Nanobody variants against an RNA methyltransferase from Pseudomonadota

The target was an RNA methyltransferase from Pseudomonadota, or possibly one domain of it.

Target sequence: MCLGIPMQVVEVDGAFAWCEGRGRRERLNILWLGETSPGDWVYAVLGQAREKLTEQRVAEINLALDGLAAALQGETNLDAYFPDLTPPR

Starting nanobody, numbered sequentially along the chain: EVQLVESGGGLVQPGRSLTLSCAASGFTVSNDDMGWYRQAPGKQRELVAAINGESTSYADSVKGRFTISRDNAKNSIYLQMNSLRPEDTALYYCARLRVVNTKLTYVWGQGTQVTVSS

Predicted complex (target, then binder):
């Protein structure tokens, strides 16, 4: 399974929608979502919109993805990116 | 008037097969996106399979077991369901999908019950 990204529906075109997010524009299969409108946020995986997202969930996912990008650039303190995933141990 | 009439549901044992049919009127099935959705008790309606032109889409839980097809001469779509499992028990709906006022919207049939139980 590839990591998914949040994307926002821009235009619905039948079973597909043009969506934008994280600097990308993609045509996603939206059949999984039920009724779908421009402005909806979706979790995009492998050309499919897998579920609708709240704005809060979008922010959480984007923060996590930003933390992953920071780790790949060699940052050593990632606590700000993963507050819910770094319990004391 | 757009109408979708499902048939072919029933009670079957696990591992057996059923074929669902959806007869359409008021539009031509070859011109629209069509799908099969299902709703189990206490759960939300979910995609099972869809057909758009020559393309098909399947839920991961049914890939390799279910096949959607279209018969333009009979203005109908079908769902061949093989290797049925108890978790396939649901009310199965035929749907037509259209964009109305920029929004993907659905026209639903009345549904046909599939029950998989030993």
């Amino acid at each position: 399974m590839c990591l998914g990204i949040p994307m926002q529906v821009v235009e619905v075109d039948g079973a597909f929608a043009w969506c934008e997010g994280r600097g990308r524009r993609e045509r996603l299969n939206i059949l999984w979502l039920g009724e779908t409108s421009p402005g909806d946020w979706v979790y995009a995986v492998l050309g499919q919109a897998r579920e609708k997202l709240t704005e809060q969930r979008v922010a959480e996912i984007n923060l996590a993805l930003d933390g992953l990008a920071a780790a790949l650039q060699g940052e050593t303190n990632l606590d700000a990116y993963f507050p819910d995933l770094t319990p004391p141990r | 008037e757009v109408q979708l009439v499902e048939s072919g549901g029933g009670l079957v044992q696990p591992g057996r097969s059923l074929t669902l049919s959806c007869a359409a009127s008021g539009f031509t099935v070859s011109n629209d996106d069509m799908g099969w959705y299902r709703q189990a008790p206490g759960k939300q309606r979910e995609l099972v399979a869809a057909i758009n032109g020559e393309s098909t889409s399947y839920a991961d839980s049914v890939k390799g077991r279910f096949t959607i097809s279209r018969d333009n001469a009979k203005n109908s779509i079908y769902l061949q369901m093989n290797s049925l499992r108890p978790e396939d028990t649901a009310l199965y709906y035929c749907a037509r999908l259209r964009v109305v006022n920029t929004k993907l919207t659905y026209v639903w049939g009345q549904g046909t019950q599939v029950t998989v139980s030993s």

All structures and binding outcomes here were computed from models of the target and binder together, and none was measured.

Round 1. With T105K in the binder's CDR3, affinity for the target was predicted to decrease. T105 had only grazed target E35, and the lysine variant could not be placed reliably on the target. A lysine near a glutamate might have formed a salt bridge, but binder K103 already had one with E35, so a second positive charge may have competed for the same partner. The starting sequence remained the working design.

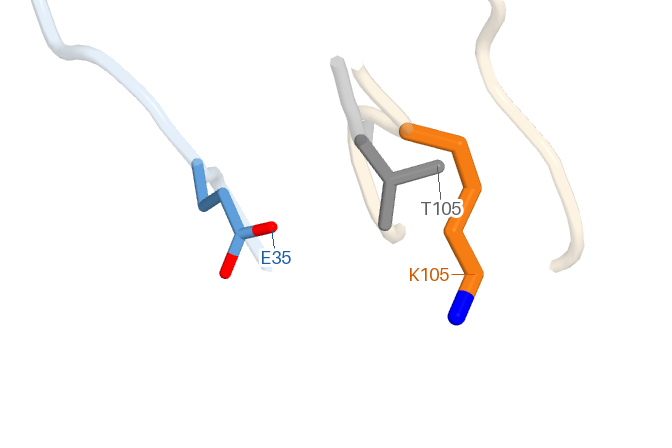
T105K near target E35, with the variant laid onto the earlier design's pose and the old side chain in gray, the new one in orange and target residues in blue. The close-ups each come from a single predicted structure, whose polar contacts are dashed; only those that persist from model to model count as bonds in the text.

Round 2. For N52V in CDR2 with T102K in CDR3, predicted affinity was flagged as sharply up. N52 had made no steady contact, whereas valine packed against target A15 and L31, a nonpolar patch suited to a small hydrophobic side chain. T102 had rested on target P38, while lysine only brushed P38 and V12. Binder V99 also gained packing on target G14. The new hydrophobic contact at position 52 was a plausible cause, but neither mutation was tested alone. Both entered the working design.

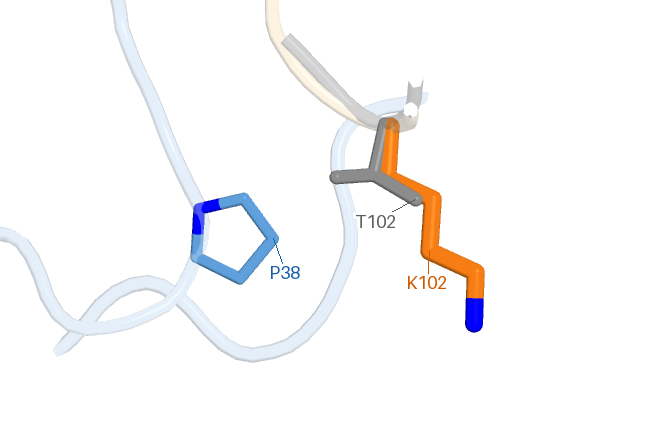
T102K beside target P38.

Round 3. Per the model, binding after D33F in CDR1 moved far below that of the working design. D33 had lightly touched target G14 and A15, and the phenylalanine variant had no dependable bound structure. There may have been too little room for an aromatic ring beside this target loop, or the aspartate may have helped shape the binder itself. D33 was kept.

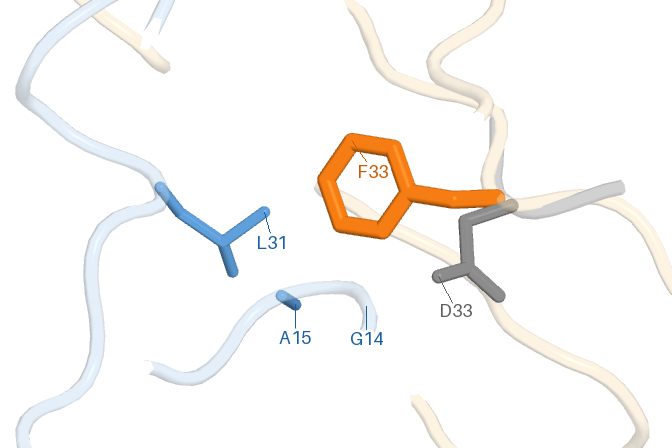
D33F laid onto the earlier design's pose, with target G14, A15 and L31.

Round 4. The variant with V52P in CDR2 and T105S in CDR3 was predicted to be a much weaker binder than the working design. Proline kept the contact with target A15 but lost valine's packing on target L31. Serine, like threonine, only skimmed target E35. Elsewhere, binder K102 settled against target P38, and binder V99 lost its packing on target G14. Poorer coverage of L31 was a likely cost, although the two mutations were not separated. Neither was retained.

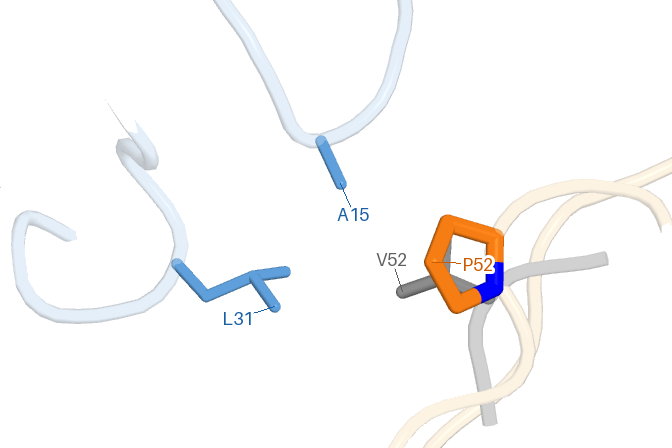
V52P with target A15 and L31.

Round 5. Introduced into CDR3, Y106P gave a predicted affinity that was severely compromised. In the working design, Y106 packed on target G34 and E35 and hydrogen-bonded to the backbone of target L31. With proline, the model found no convincing complex. Proline lacks tyrosine's reach and restricts the backbone, so it may have both removed packing and distorted the loop. Y106 stayed.

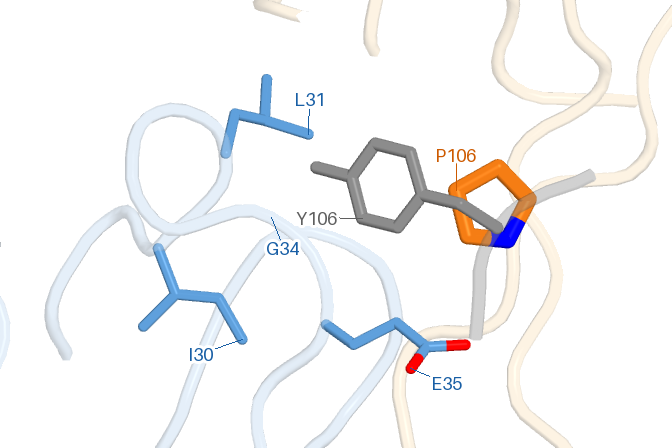
Y106P with target I30, L31, G34 and E35.

Round 6. With K102W and T105Y together in CDR3, affinity was expected to decrease steeply. Both old side chains had sat at the fringe of the interface, K102 near target V12 and P38, and T105 near target E35. The variant's position on the target was uncertain, so no new contacts could be assigned. Large rings may have fitted poorly at these edges, but the blame could not be divided between them. Both mutations were dropped.

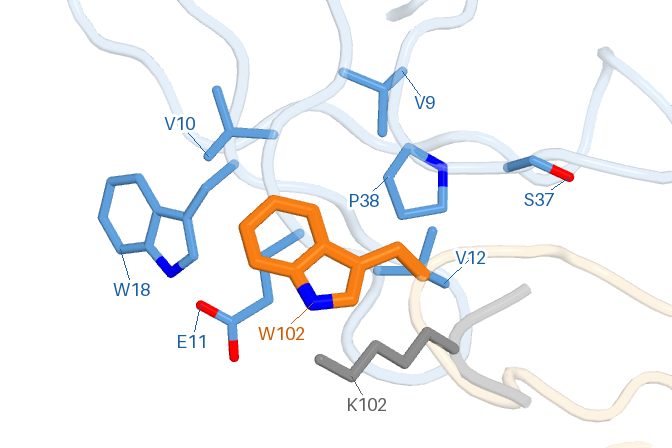
K102W laid onto the earlier design's pose, with nearby target residues including V12, W18, S37 and P38.

Round 7. For the CDR3 pair V99H and Y106K, computed affinity was flagged as far down. V99 had packed on target G14, while Y106 had lain against target G34 and E35 and bonded to the backbone of target L31. No trustworthy arrangement emerged for the variant. Putting more polar side chains at both packing sites may have loosened the hold on two target loops at once. The working design was unchanged.

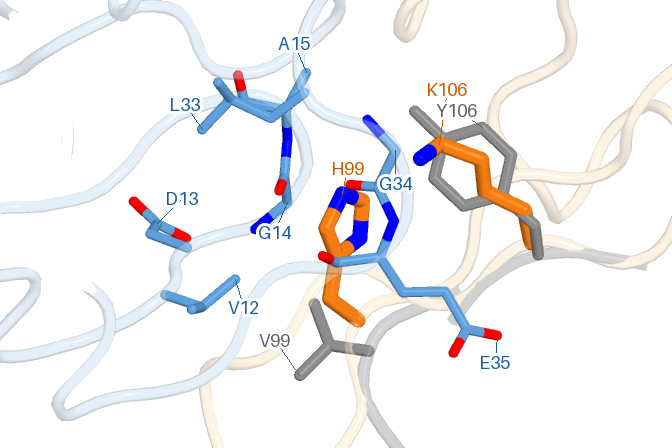
V99H and Y106K laid onto the earlier design's pose, with target V12 to A15 and L33 to E35.

Round 8. Per the model, binding after V99L and L104T in CDR3 moved sharply downward. L104 had packed on target I30 and made a backbone-to-backbone hydrogen bond with target T36, and V99 had rested on target G14. The variant could not be positioned with confidence. Threonine is shorter and more polar than leucine and may have covered I30 poorly, though the extra bulk at binder position 99 could also have mattered. Neither mutation was kept.

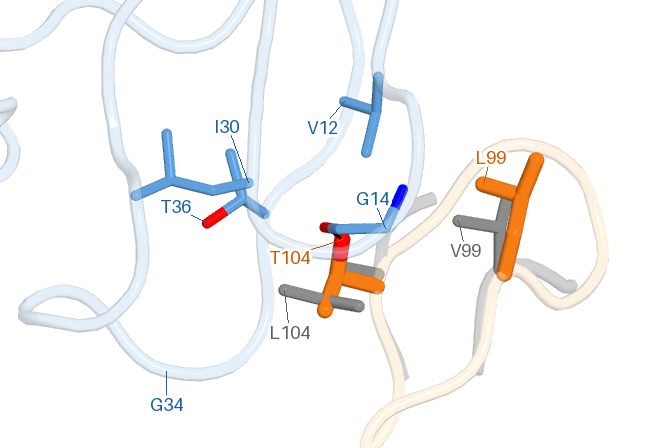
L104T and V99L with target V12, G14, I30, G34 and T36.

Round 9. The Y106L variant was about the same as the working design in predicted binding. Leucine still packed on target E35, but it gave up tyrosine's contact with target G34 and its hydrogen bond to the backbone of target L31. Binder framework residue Y37 lost its own bond to that backbone as well. The contacts did not explain why these losses cost so little, though leucine's remaining packing may have helped. The working design kept Y106.

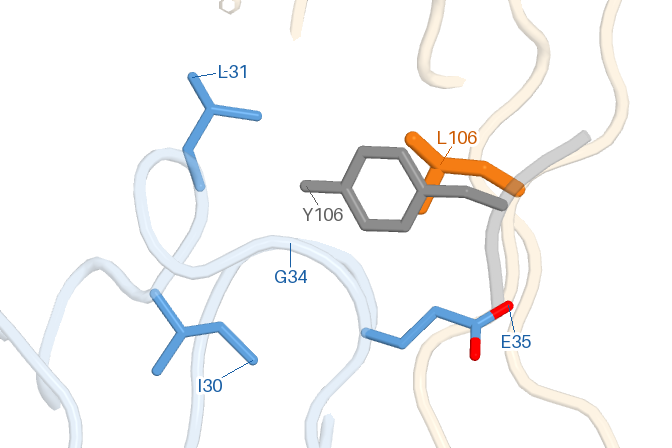
Y106L with target I30, L31, G34 and E35.

Round 10. Introduced into CDR3, K103L left modelled affinity badly compromised. In the working design, K103 lay against target S37 and no longer made its original salt bridge with target E35. The leucine variant yielded no reliable binding geometry. A flexible, charged side chain probably suited this polar stretch of target loop better than a branched hydrophobic one. K103 was retained.

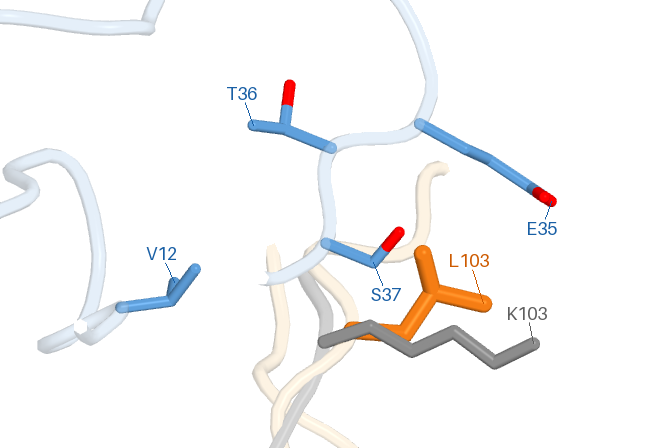
K103L with target V12, E35, T36 and S37.

Round 11. With T105K, now made in a binder carrying V52 and K102, affinity was predicted to increase. Where threonine had hardly reached target E35, lysine packed against it and formed a salt bridge, although binder Y106 lost its hydrogen bond to the backbone of target L31. The same mutation had been unfavorable in round 1, when binder K103 was paired with E35. With K103 now on target S37, the glutamate was presumably free to take a new partner. T105K joined the working design.

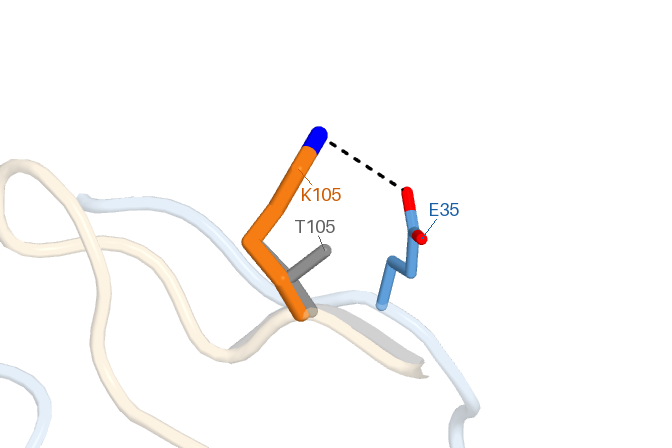
T105K beside target E35.

Round 12. For V99L with K102S, both in CDR3, predicted affinity was flagged as steeply down. By this point V99 only brushed target V12 and G14, and K102 only brushed target V12 and P38. The variant had no well-defined placement, and such light contacts did not account for so large a loss. These residues may have mattered more for the shape of CDR3 than for direct packing. Both mutations were discarded.

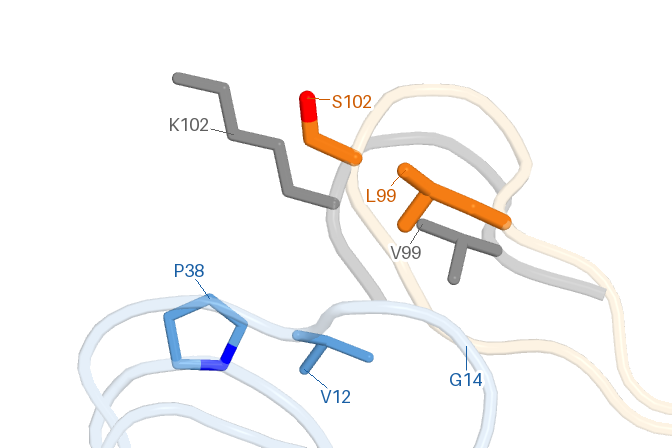
K102S and V99L laid onto the earlier design's pose, with target V12, G14 and P38.

Round 13. Per the model, binding after L104F and Y106T in CDR3 fell far below that of the working design. Phenylalanine kept leucine's packing on target I30 and the backbone bond with target T36, and it also spread onto target G14, A15, G34 and T36. Threonine made no steady contact where tyrosine had covered target G34 and E35, and binder Y37 lost its bond to target L31. Wider packing at position 104 either failed to offset these losses or itself displaced the binder. The pair was not carried forward.

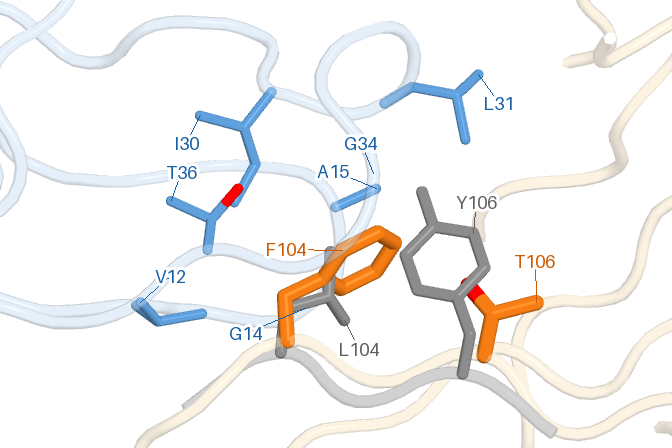
L104F and Y106T with target V12, G14, A15, I30, L31, G34 and T36.

Round 14. The K103L variant, this time with K105 present, was predicted to bind much more weakly than the working design. K103 had again been resting on target S37, and again the leucine version gave no credible complex. The salt bridge from binder K105 therefore did not appear to make the nearby lysine dispensable. K103 stayed.

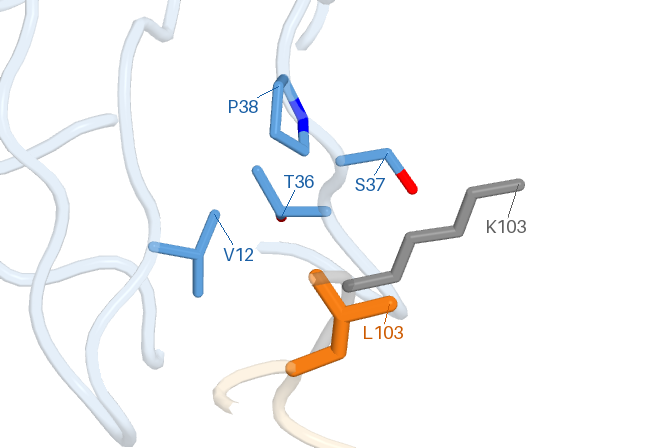
K103L with target V12, T36, S37 and P38.

Round 15. Introduced into the binder that now carried K105, Y106L gave a computed affinity that was reduced. Leucine packed on target G34 and E35 as tyrosine had, but binder Y37 lost its hydrogen bond to the backbone of target L31. That bond had also disappeared in round 9 without a clear penalty, so its loss alone did not explain the result. Tolerance for leucine seemed to depend on the neighboring residue at position 105. Y106 was kept.

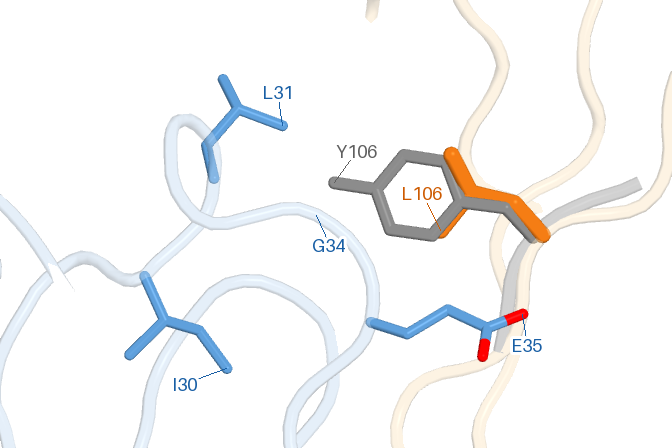
Y106L with target I30, L31, G34 and E35.

Round 16. With S57E in CDR2, affinity for the target was expected to increase. Serine had made only glancing contact with target L31, whereas the longer glutamate packed against it. Binder Y106 also regained its hydrogen bond to the L31 backbone. No salt bridge appeared for E57, so the benefit may have come from its methylene groups covering the leucine and helping to seat the binder. S57E was added to the working design.

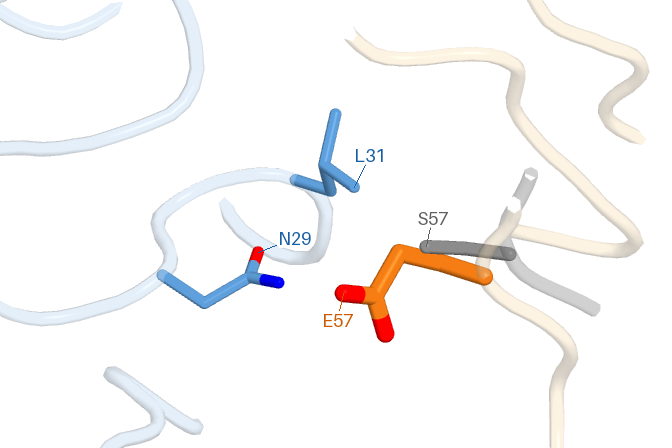
S57E with target N29 and L31.

Round 17. For V99N with L104N in CDR3, modelled affinity was flagged as down by a wide margin. N99 packed on and hydrogen-bonded to target D13, replacing valine's faint contacts. N104 packed on target V12 and G14 and bonded to the backbones of target G34 and T36, but leucine's packing on target I30 was gone. Although binder L97 gained contact with target A15, binder K103 and K105 lost their packing on target S37 and E35, and binder Y106 lost its bond to target L31. The new polar contacts apparently came at the expense of the loop's overall fit, and neither mutation was kept.

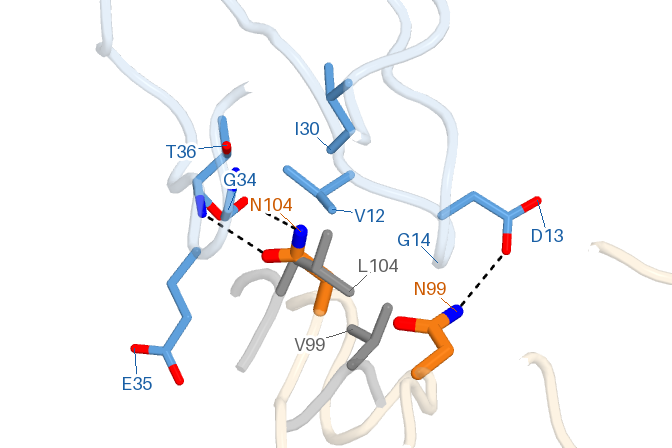
L104N and V99N with target V12, D13, G14, I30, G34, E35 and T36.

Round 18. Per the model, binding after L104N alone moved steeply downward. Leucine had supplied packing on target I30 and a backbone bond with target T36, and the asparagine variant could not be seated with any certainty. The two side chains are of broadly similar size, which pointed to hydrophobic character as the property needed here. This mutation could have been enough to cause the loss in round 17. L104 remained.

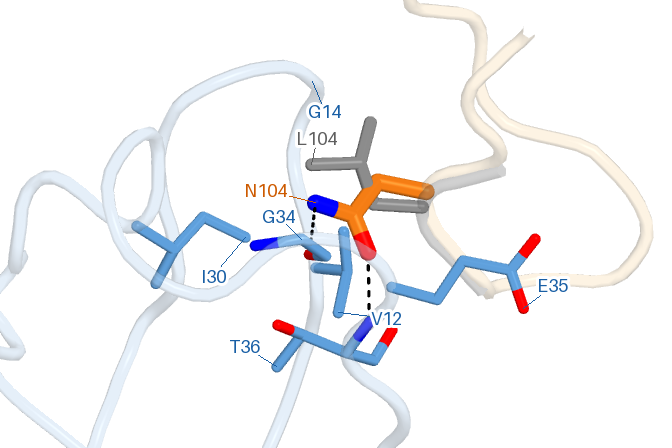
L104N with target V12, G14, I30, G34, E35 and T36.

Round 19. The variant with V99Q and K102A in CDR3 was predicted to be a far weaker binder than the working design. Valine had only skimmed target V12 and G14, whereas glutamine hydrogen-bonded to the backbone of both and packed on V12. Alanine, like lysine, just reached target V12 and P38. The contacts did not explain the loss, though stripping water from the glutamine amide or removing the lysine's charge could have contributed. Neither mutation was adopted.

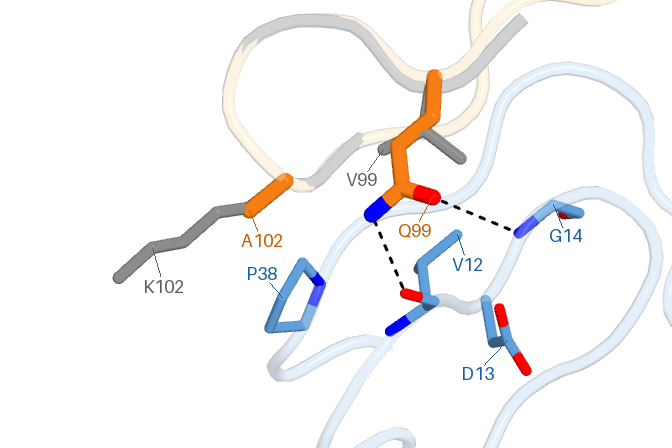
V99Q and K102A with target V12, D13, G14 and P38.

The best design overall was the working design from round 16, which carried N52V, S57E, T102K and T105K. It was predicted to bind far better than the starting nanobody, and its interface was modelled with confidence.

Final sequence: EVQLVESGGGLVQPGRSLTLSCAASGFTVSNDDMGWYRQAPGKQRELVAAIVGESTEYADSVKGRFTISRDNAKNSIYLQMNSLRPEDTALYYCARLRVVNKKLKYVWGQGTQVTVSS

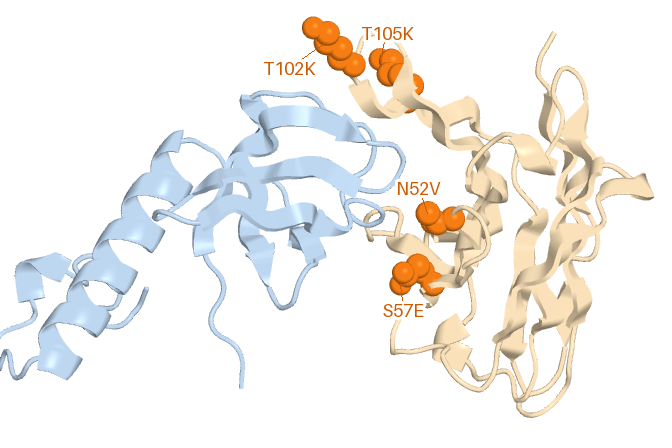
The whole final complex, with the target in pale blue, the binder in pale orange and the side chains that differ from the start as orange spheres.

The predictions favored a binder that surrounded target L31. Binder L47, A50 and V52 supplied nonpolar packing, with L47 extending to target W32 and V52 to target A15. The longer side chain of binder E57 added to this cover, while binder Y37 and Y106 hydrogen-bonded to the L31 backbone. In CDR3, the predictions favored a hydrophobic leucine at 104, packed on target I30 with its backbone paired to target T36, and a tyrosine at 106 over target G34 and E35. They also favored lysine at 103 against target S37, and lysine at 105 once target E35 had no other salt-bridge partner.

The single mutations that the predictions argued against were phenylalanine at binder position 33, leucine at 103, asparagine at 104 and proline at 106, where even leucine was neutral at best. Proline at 52, aromatic residues at 102, 104 and 105, and every replacement of V99 or K102 also fared poorly, but only in pairs, so their individual costs remained uncertain. Extra hydrogen bonds or broader packing brought no predicted gain when the established CDR3 contacts were lost in exchange.